Design review of an antibody Fv against a Cellulophaga dehydratase

A glutamine on one strand of the target stood out at this site, offering both backbone hydrogen bonds and a packing surface to the starting antibody. The target was a putative pterin-4-alpha-carbinolamine dehydratase from Cellulophaga. All structures and binding effects described here were inferred by computation, and none was observed experimentally.

Target sequence: MEALSILEIERILEQLDGWEYIDGAIETSFQFENFKEAFTIMTRIAFECEAQGHHPDWSNVYNSLHIRLNTHDVEGVTEKDFRLARAIESIVDSE

Starting Fv: VH: QVQLVQSGAEVKKPGASVKVSCKASGYGNKINYINWMRQAPGQGLEWMGWINNGNGETKYADKFQGRVTFTLDTSISTAYMELSRLRSDDTAVYYCARALSPLSPLDYWGQGTLVTVSS VL: DVVMTQSPLSLPVTLGQPASISCRSSQSLIDRLGISYLHWYLQKPGQSPQLLIYKAIFRFSGVPDRFSGSGSGTDFTLKISRVEAEDVGVYYCMQSRQSPLTFGQGTKLEIK

Predicted starting complex, target first:
């Protein structure tokens, strides 16, 4: 598996509003109504991460969730990162 | 699609304050940085600062520090810019614009709000 | 502060001909991955600015392919391959590498 080029990354990001390529990863931040909602969403994301075998570098403070995705083996962004990003968006949108 | 709609034109006297609103839509649960710029008649663009719509963190350009305040009303998805102690050289069109982060381009802009300061 | 210098400041162009606008920054805008945080905007008469090119070389959504950006670090160029009447306005470069965000002086493009 090879890291995507910056051109490929930016092309895919055109269809994934709110995500940005920065410092070797794709990133986004969410805000929810309260901690319970944020934690519920994180729990659902965690099950999806296990299903895909791919995991974010992420942080949560109260109702805020910051997510950073890359593929450490290749020190870059791959299709695995975008597959997880799309699943995360689907999970957040389903609420 | 992200959309920013600003409040209408204002006429103010020197020494007064003005508060411009910027209502944002189309970004769901995402945290964004609402940036403020101004443009004096016939002049270029000048950055005033930003507010993080998630946590309310602000950054002000040094030139405006102490005169400008950014606030949020998250219940109506609206950012505000208040400029105090107005002078005639504050006459300008004021814009809000969205960035995803402090390093991001200003990708969506409001329509602008003309503020005229005259005696 | 990073000073952004555009040239020319006034650019009369014959309809259908190419146009080129230069932007130079007083400090490098490049990060460790080779990305330059330089963006190009067009402000058409009576309108707010609109994003054309971001990170020096990428066209923003909906921008015609006659617009292209090039350059890295401190020297950047915006090119229009065939100028159309709708391209009239003032073009600005802007850097987002460092706070405060800074704009060039603007380049007024006119049809002669």

Binder residues are marked HC for the heavy chain and LC for the light chain, numbered sequentially along each. Initially, HC N29 and HC I31 paired with the backbone of target Q31 and S29, while HC K30 formed a salt bridge with target E89. HC CDR3 covered target D17, G18 and E20, and the LC lay against the helix bearing target I6, L7 and E10. Each round modified the current lead, at first the starting design.

Round 1 replaced I with L at HC position 31 and L with Y at HC position 100, and predicted affinity was much lower. HC L31 kept the backbone pairing but lost its packing against target F30. HC Y100 gained hydrogen bonds to target D17 and G18, while HC R98 lost its salt bridge to target D17 and LC Y54 let go of target E10. The new bonds apparently did not repay those losses.

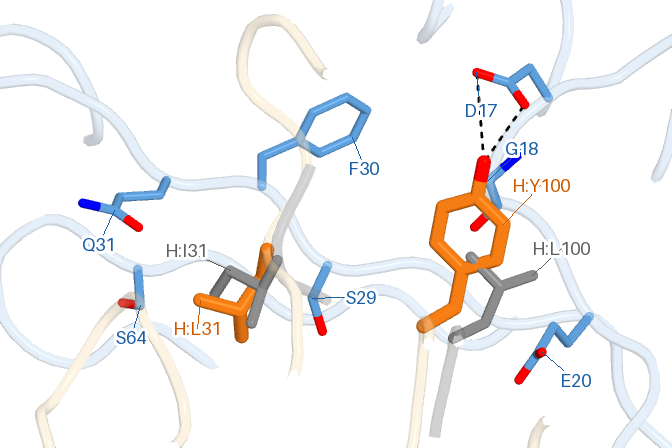
HC I to L at position 31 and L to Y at position 100 near target D17, E20 and F30, with old side chains gray, new ones orange and target residues blue. Throughout, dashed lines are the polar contacts of just the one model drawn; the text goes by what most predictions agree on, which may be fewer bonds.

Round 2 combined HC G to S at position 54, HC S to Y at position 104 and LC R to K at position 32, a set predicted to be harmful. HC S54 kept the backbone hydrogen bond to target Q31 and added packing. HC Y104 rested against target E20 where serine had hydrogen-bonded, and HC L100 lost touch with that glutamate. The shorter LC K32 did not retain the salt bridge to target D23.

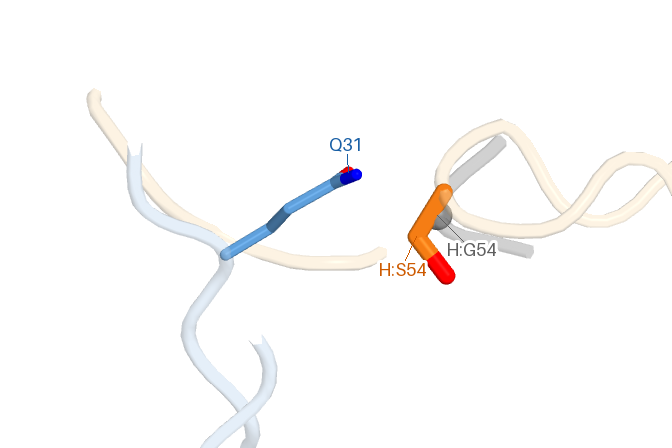
HC G to S at position 54, beside target Q31.

In round 3, HC G to S at position 54 and LC R to K at position 32 came with HC L to Y at position 103. Predicted affinity was lower. The tyrosine found a new contact with target I22, but the bridge to target D23 disappeared again, along with LC packing on target I6 and E10 and the hydrogen bond from LC K55 to the backbone of target Y21.

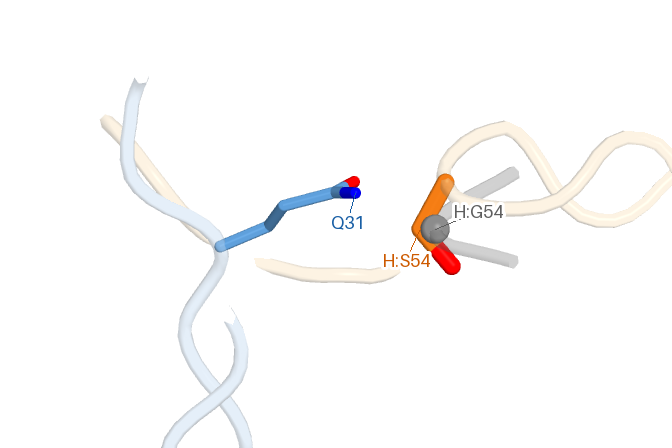
Target Q31 with the HC replacement of G to S at position 54.

Round 4 changed HC N to Y at position 29 and HC K to P at position 30, which was predicted to be very harmful. No reliable bound structure emerged. Proline could not reproduce the lysine's salt bridge to target E89, and its ring may have distorted the stretch that paired with the target strand.

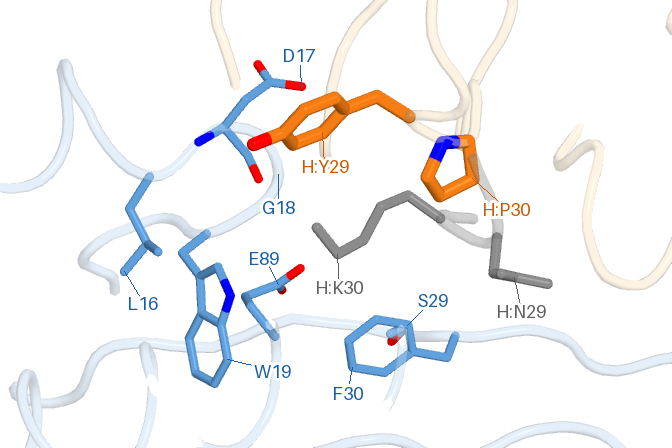
HC N to Y at position 29 and K to P at position 30, laid onto the earlier design's pose near target D17, F30 and E89.

Round 5 brought HC K to A at position 30, LC Y to I at position 54 and LC F to P at position 58, and predicted affinity was far lower. The complex could not be modelled with confidence. Removing the lysine's charge along with both aromatic rings on target E10 plausibly weakened the hold of both chains.

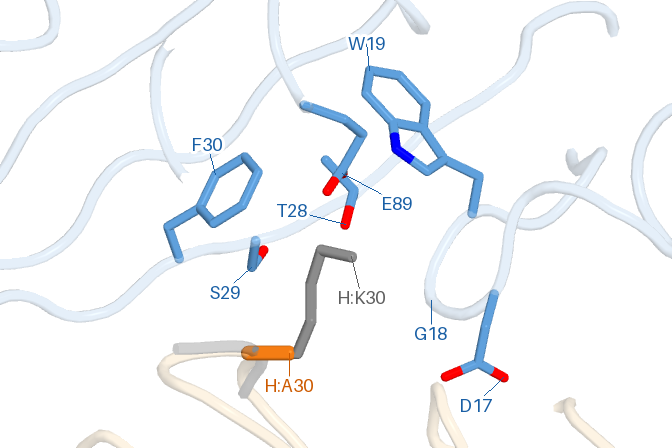
HC K to A at position 30, superimposed on the earlier design's pose beside target D17, T28, F30 and E89.

Round 6 paired HC G to S at position 54 with LC R to S at position 32, and the pair was predicted to be harmful. HC S54 again packed against target Q31, while the bridge to target D23 and the packing of LC Y54 on target E10 were lost. Every variant with HC S54 fared worse, but each also changed LC position 32, so neither effect was isolated.

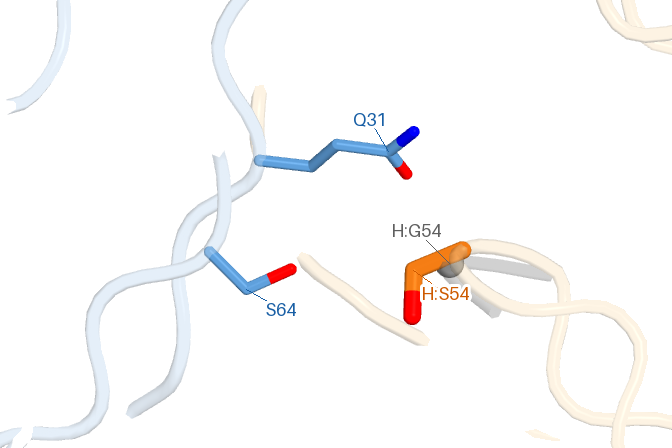
HC G to S at position 54, with target Q31 and S64.

Round 7 introduced HC L to N at position 100, LC L to W at position 33 and LC F to W at position 58. Predicted affinity was much lower. The original residues had packed against target G18 and E20, target D23 and the helix, respectively. Lost nonpolar contact or crowding by tryptophan could have contributed, but the variant's placement was too uncertain to tell.

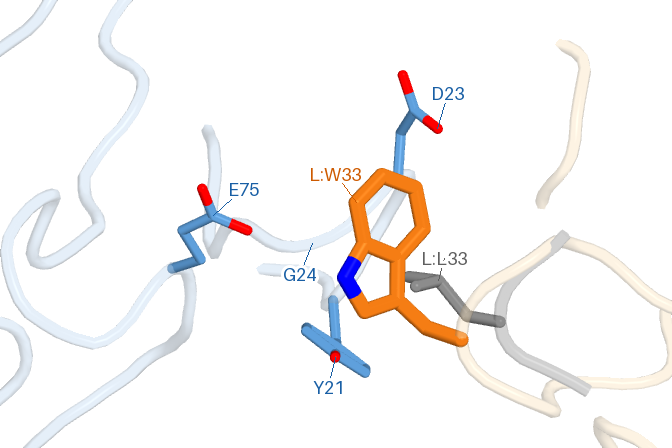
LC L to W at position 33, near target Y21, D23 and G24.

In round 8, LC L to Q at position 33 and LC F to R at position 58 were together predicted to be strongly harmful. No dependable pose was found. LC F58 had covered target I6, L7 and E10, and a charged arginine was probably a poor match for the nonpolar part of that patch.

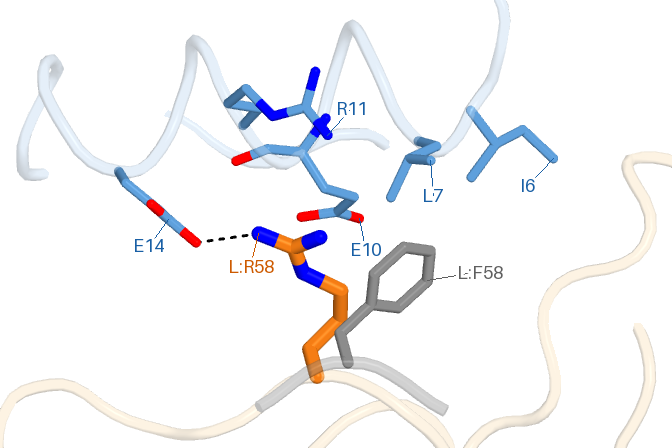
LC F to R at position 58, near target I6, L7 and E10.

Round 9 made LC L to N at position 33 and LC K to Q at position 55, leaving predicted affinity far lower. The binding arrangement was unresolved. LC K55 had bridged to target E10 and hydrogen-bonded to the backbone of target Y21, so losing its charge was a plausible cause.

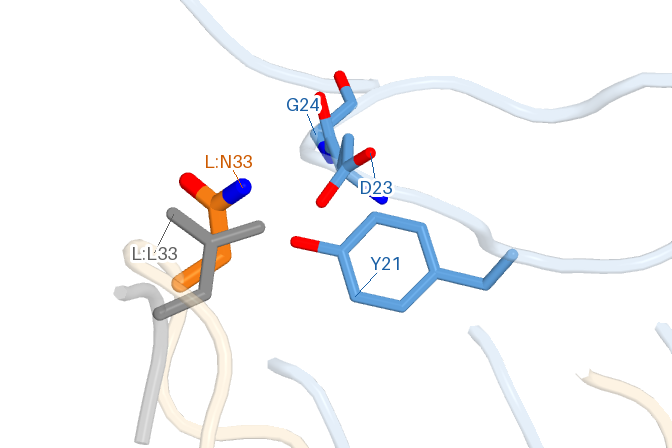
LC L to N at position 33, beside target Y21, D23 and G24.

Round 10 joined HC N to Y at position 29, LC R to K at position 32 and LC Y to N at position 54, and predicted affinity was lower. HC Y29 preserved the backbone pairing with target Q31 and extended its packing to target F30. However, LC K32 only grazed target D23, and the small LC N54 gave up the tyrosine's hydrogen bond and packing with target E10.

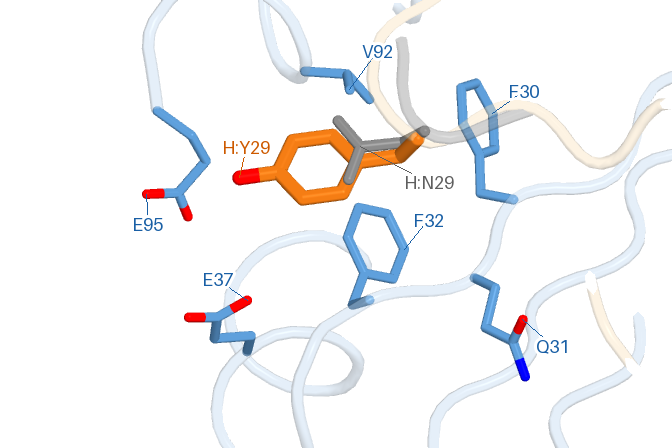
HC N to Y at position 29, among target F30, Q31, F32 and V92.

Round 11 combined HC P to R at position 105, LC R to S at position 32 and LC I to L at position 35. Predicted affinity was higher, and this became the current lead. HC R105 formed a salt bridge with target E20 where proline had made no lasting contact, a likely benefit on this acidic surface. LC L35 kept the packing on target I6 and Y21, and LC L33 also reached target Y21. The gain came although the bridge to target D23 was gone and HC D107 had moved near the like-charged target D17.

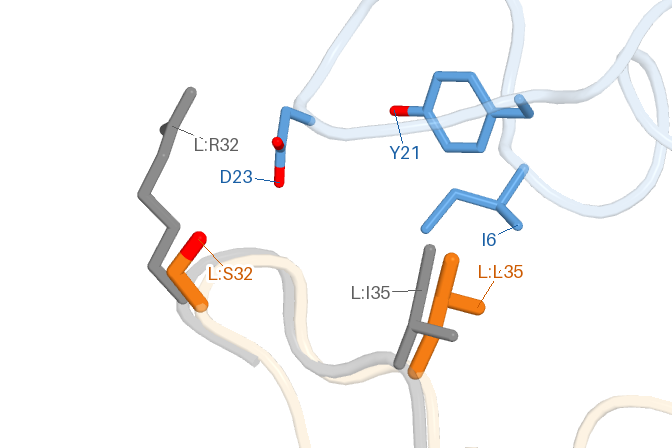
LC I to L at position 35 and R to S at position 32, with target I6, Y21 and D23.

Round 12, with HC S to G at position 104 and HC Y to W at position 108, was predicted to be harmful. Glycine removed the serine's hydrogen bond to target E20 and may have loosened the loop. The tryptophan made no stable contact where tyrosine had brushed target D17.

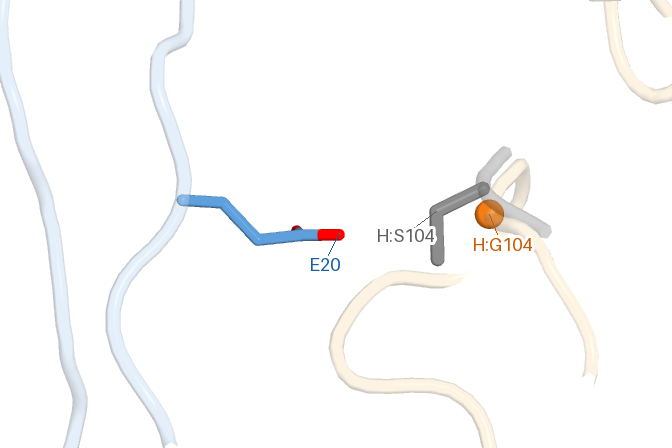
HC S to G at position 104, beside target E20.

Round 13 changed HC G to S at position 28, HC N to I at position 32 and LC L to D at position 33. The set was predicted to be helpful and was carried forward. HC S28 gained a hydrogen bond to target D93, and HC K30 switched its hydrogen bond from the backbone of target D17 to target T28. HC position 32 stayed out of steady contact, while LC D33 gave up the leucine's packing on target Y21 and D23, which therefore seemed dispensable. The contacts did not single out a cause.

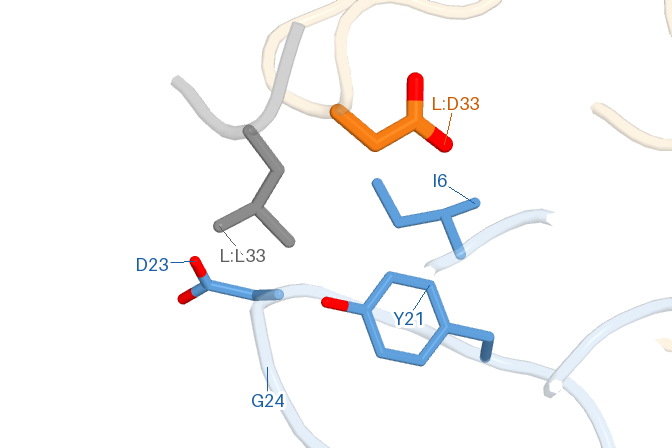
LC L to D at position 33, near target I6, Y21 and D23.

Round 14 made three HC replacements: S to K at position 28, N to Y at position 29 and I to V at position 31. Together they were predicted to be harmless but offered no clear gain, so the current lead stayed. HC K28 bonded to the backbone of target D93 and E95, HC Y29 added a hydrogen bond to target E37, and HC V31 preserved the isoleucine's contacts. Target Q31 lost hydrogen bonds from HC G54 and the former asparagine side chain, perhaps offsetting the additions.

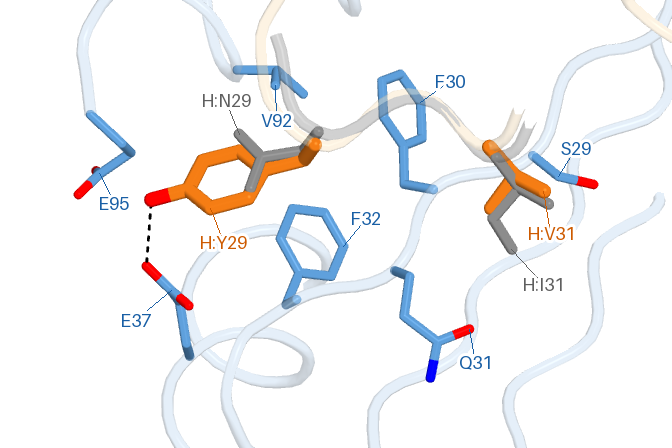
HC N to Y at position 29 and I to V at position 31, with target S29, F30, Q31 and E37.

In round 15, HC S to G at position 28 came with LC I to P at position 57. Predicted affinity was higher, and both entered the current lead. Restoring glycine removed the hydrogen bond to target D93, and proline dropped a faint contact with target L7. HC K30 regained its bond to the backbone of target D17, while HC S104 and HC R105 lost their links to target E20. These contacts did not readily explain the gain, though proline may have steadied LC CDR2.

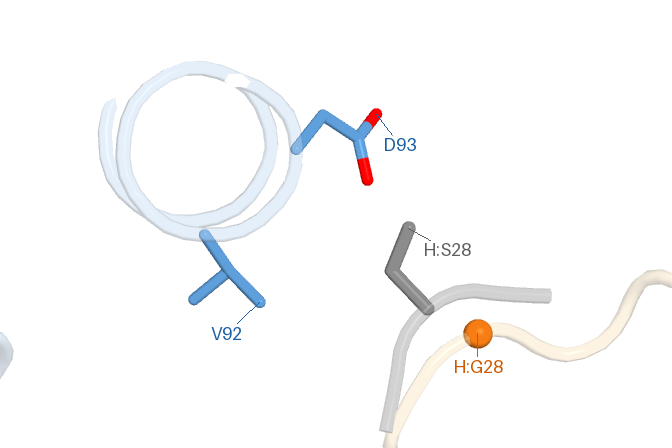
HC S to G at position 28, near target V92 and D93.

Round 16 introduced HC K to M at position 30, HC R to P at position 98 and LC Y to R at position 54, and was predicted to be severely harmful. No trustworthy pose resulted. The replacements removed the charges that had paired with target E89 and D17, plus a tyrosine that by then engaged both target E10 and E14. Any of these losses could have mattered.

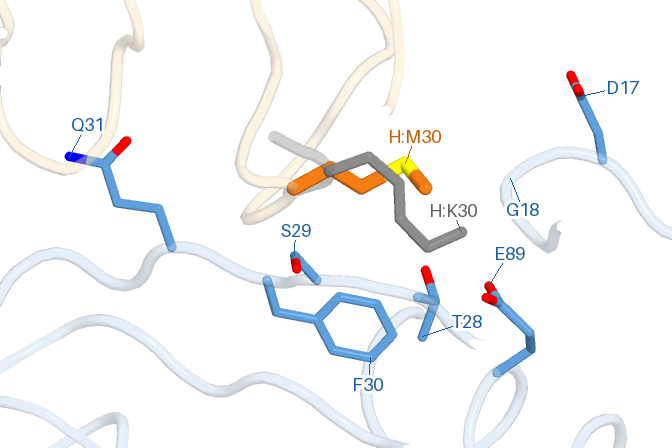
HC K to M at position 30, near target D17, F30 and E89.

Round 17 paired HC N to R at position 53 with HC R to Y at position 105, and predicted affinity was lower. HC position 53 only skimmed target Q31 with either residue. In the current lead, HC R105 had bridged to target E14, whereas tyrosine merely grazed target E20. Losing that charge pair probably outweighed the restored hydrogen bond between HC S104 and target E20.

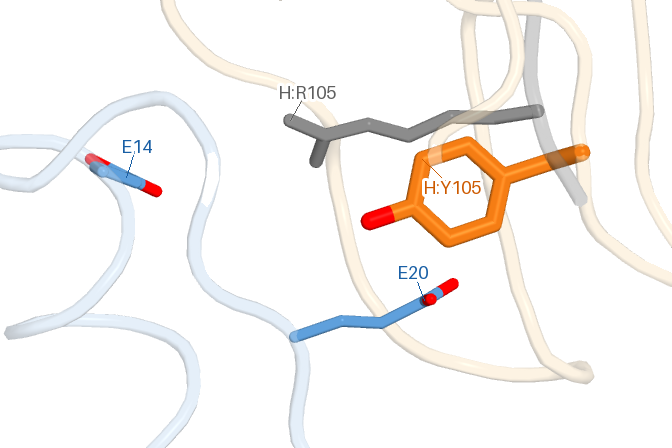
HC R to Y at position 105, with target E14 and E20.

The best design was the one from round 15, with a confidently modelled interface and much higher predicted affinity than the start. Its HC carried N to I at position 32 and P to R at position 105. Its LC carried R to S at position 32, L to D at position 33, I to L at position 35 and I to P at position 57.

Final Fv: VH: QVQLVQSGAEVKKPGASVKVSCKASGYGNKIIYINWMRQAPGQGLEWMGWINNGNGETKYADKFQGRVTFTLDTSISTAYMELSRLRSDDTAVYYCARALSPLSRLDYWGQGTLVTVSS VL: DVVMTQSPLSLPVTLGQPASISCRSSQSLIDSDGLSYLHWYLQKPGQSPQLLIYKAPFRFSGVPDRFSGSGSGTDFTLKISRVEAEDVGVYYCMQSRQSPLTFGQGTKLEIK

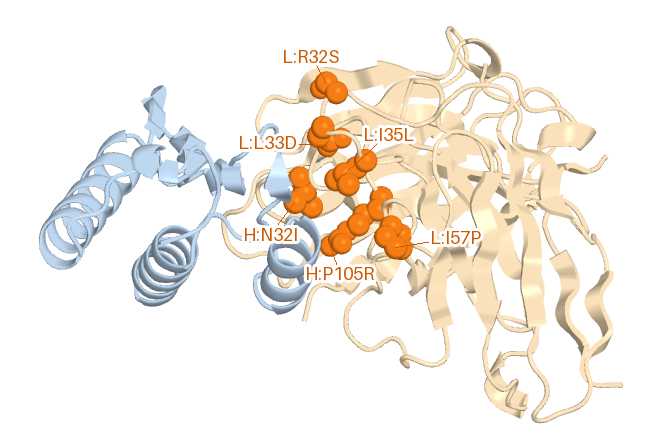
The whole final complex, with the target pale blue, the binder pale orange and side chains that differ from the start shown as orange spheres.

Overall, the predictions favored a binder that paired with the strand at target S29 and Q31 and met the surrounding acids with positive charge: HC K30 for target E89, HC R98 for target D17, HC R105 for target E14 or E20, and LC K55 for target E10. Along the strand, HC position 29 accommodated asparagine or tyrosine, and HC position 31 suited a beta-branched isoleucine or valine. HC L100 and HC S101 supplied packing and a hydrogen bond at target E20. On the helix, the favored designs kept aromatic LC Y54 and LC F58 and an aliphatic residue at LC position 35, with LC F60 and LC S61 against target E14. Contact with target D23 appeared optional. The predictions disfavored sets that removed those key charges or helix-facing aromatics, put proline at HC position 30 or 98, or replaced HC G54, HC L100 or HC S104. Because replacements always came in groups, each single-position preference remained an inference.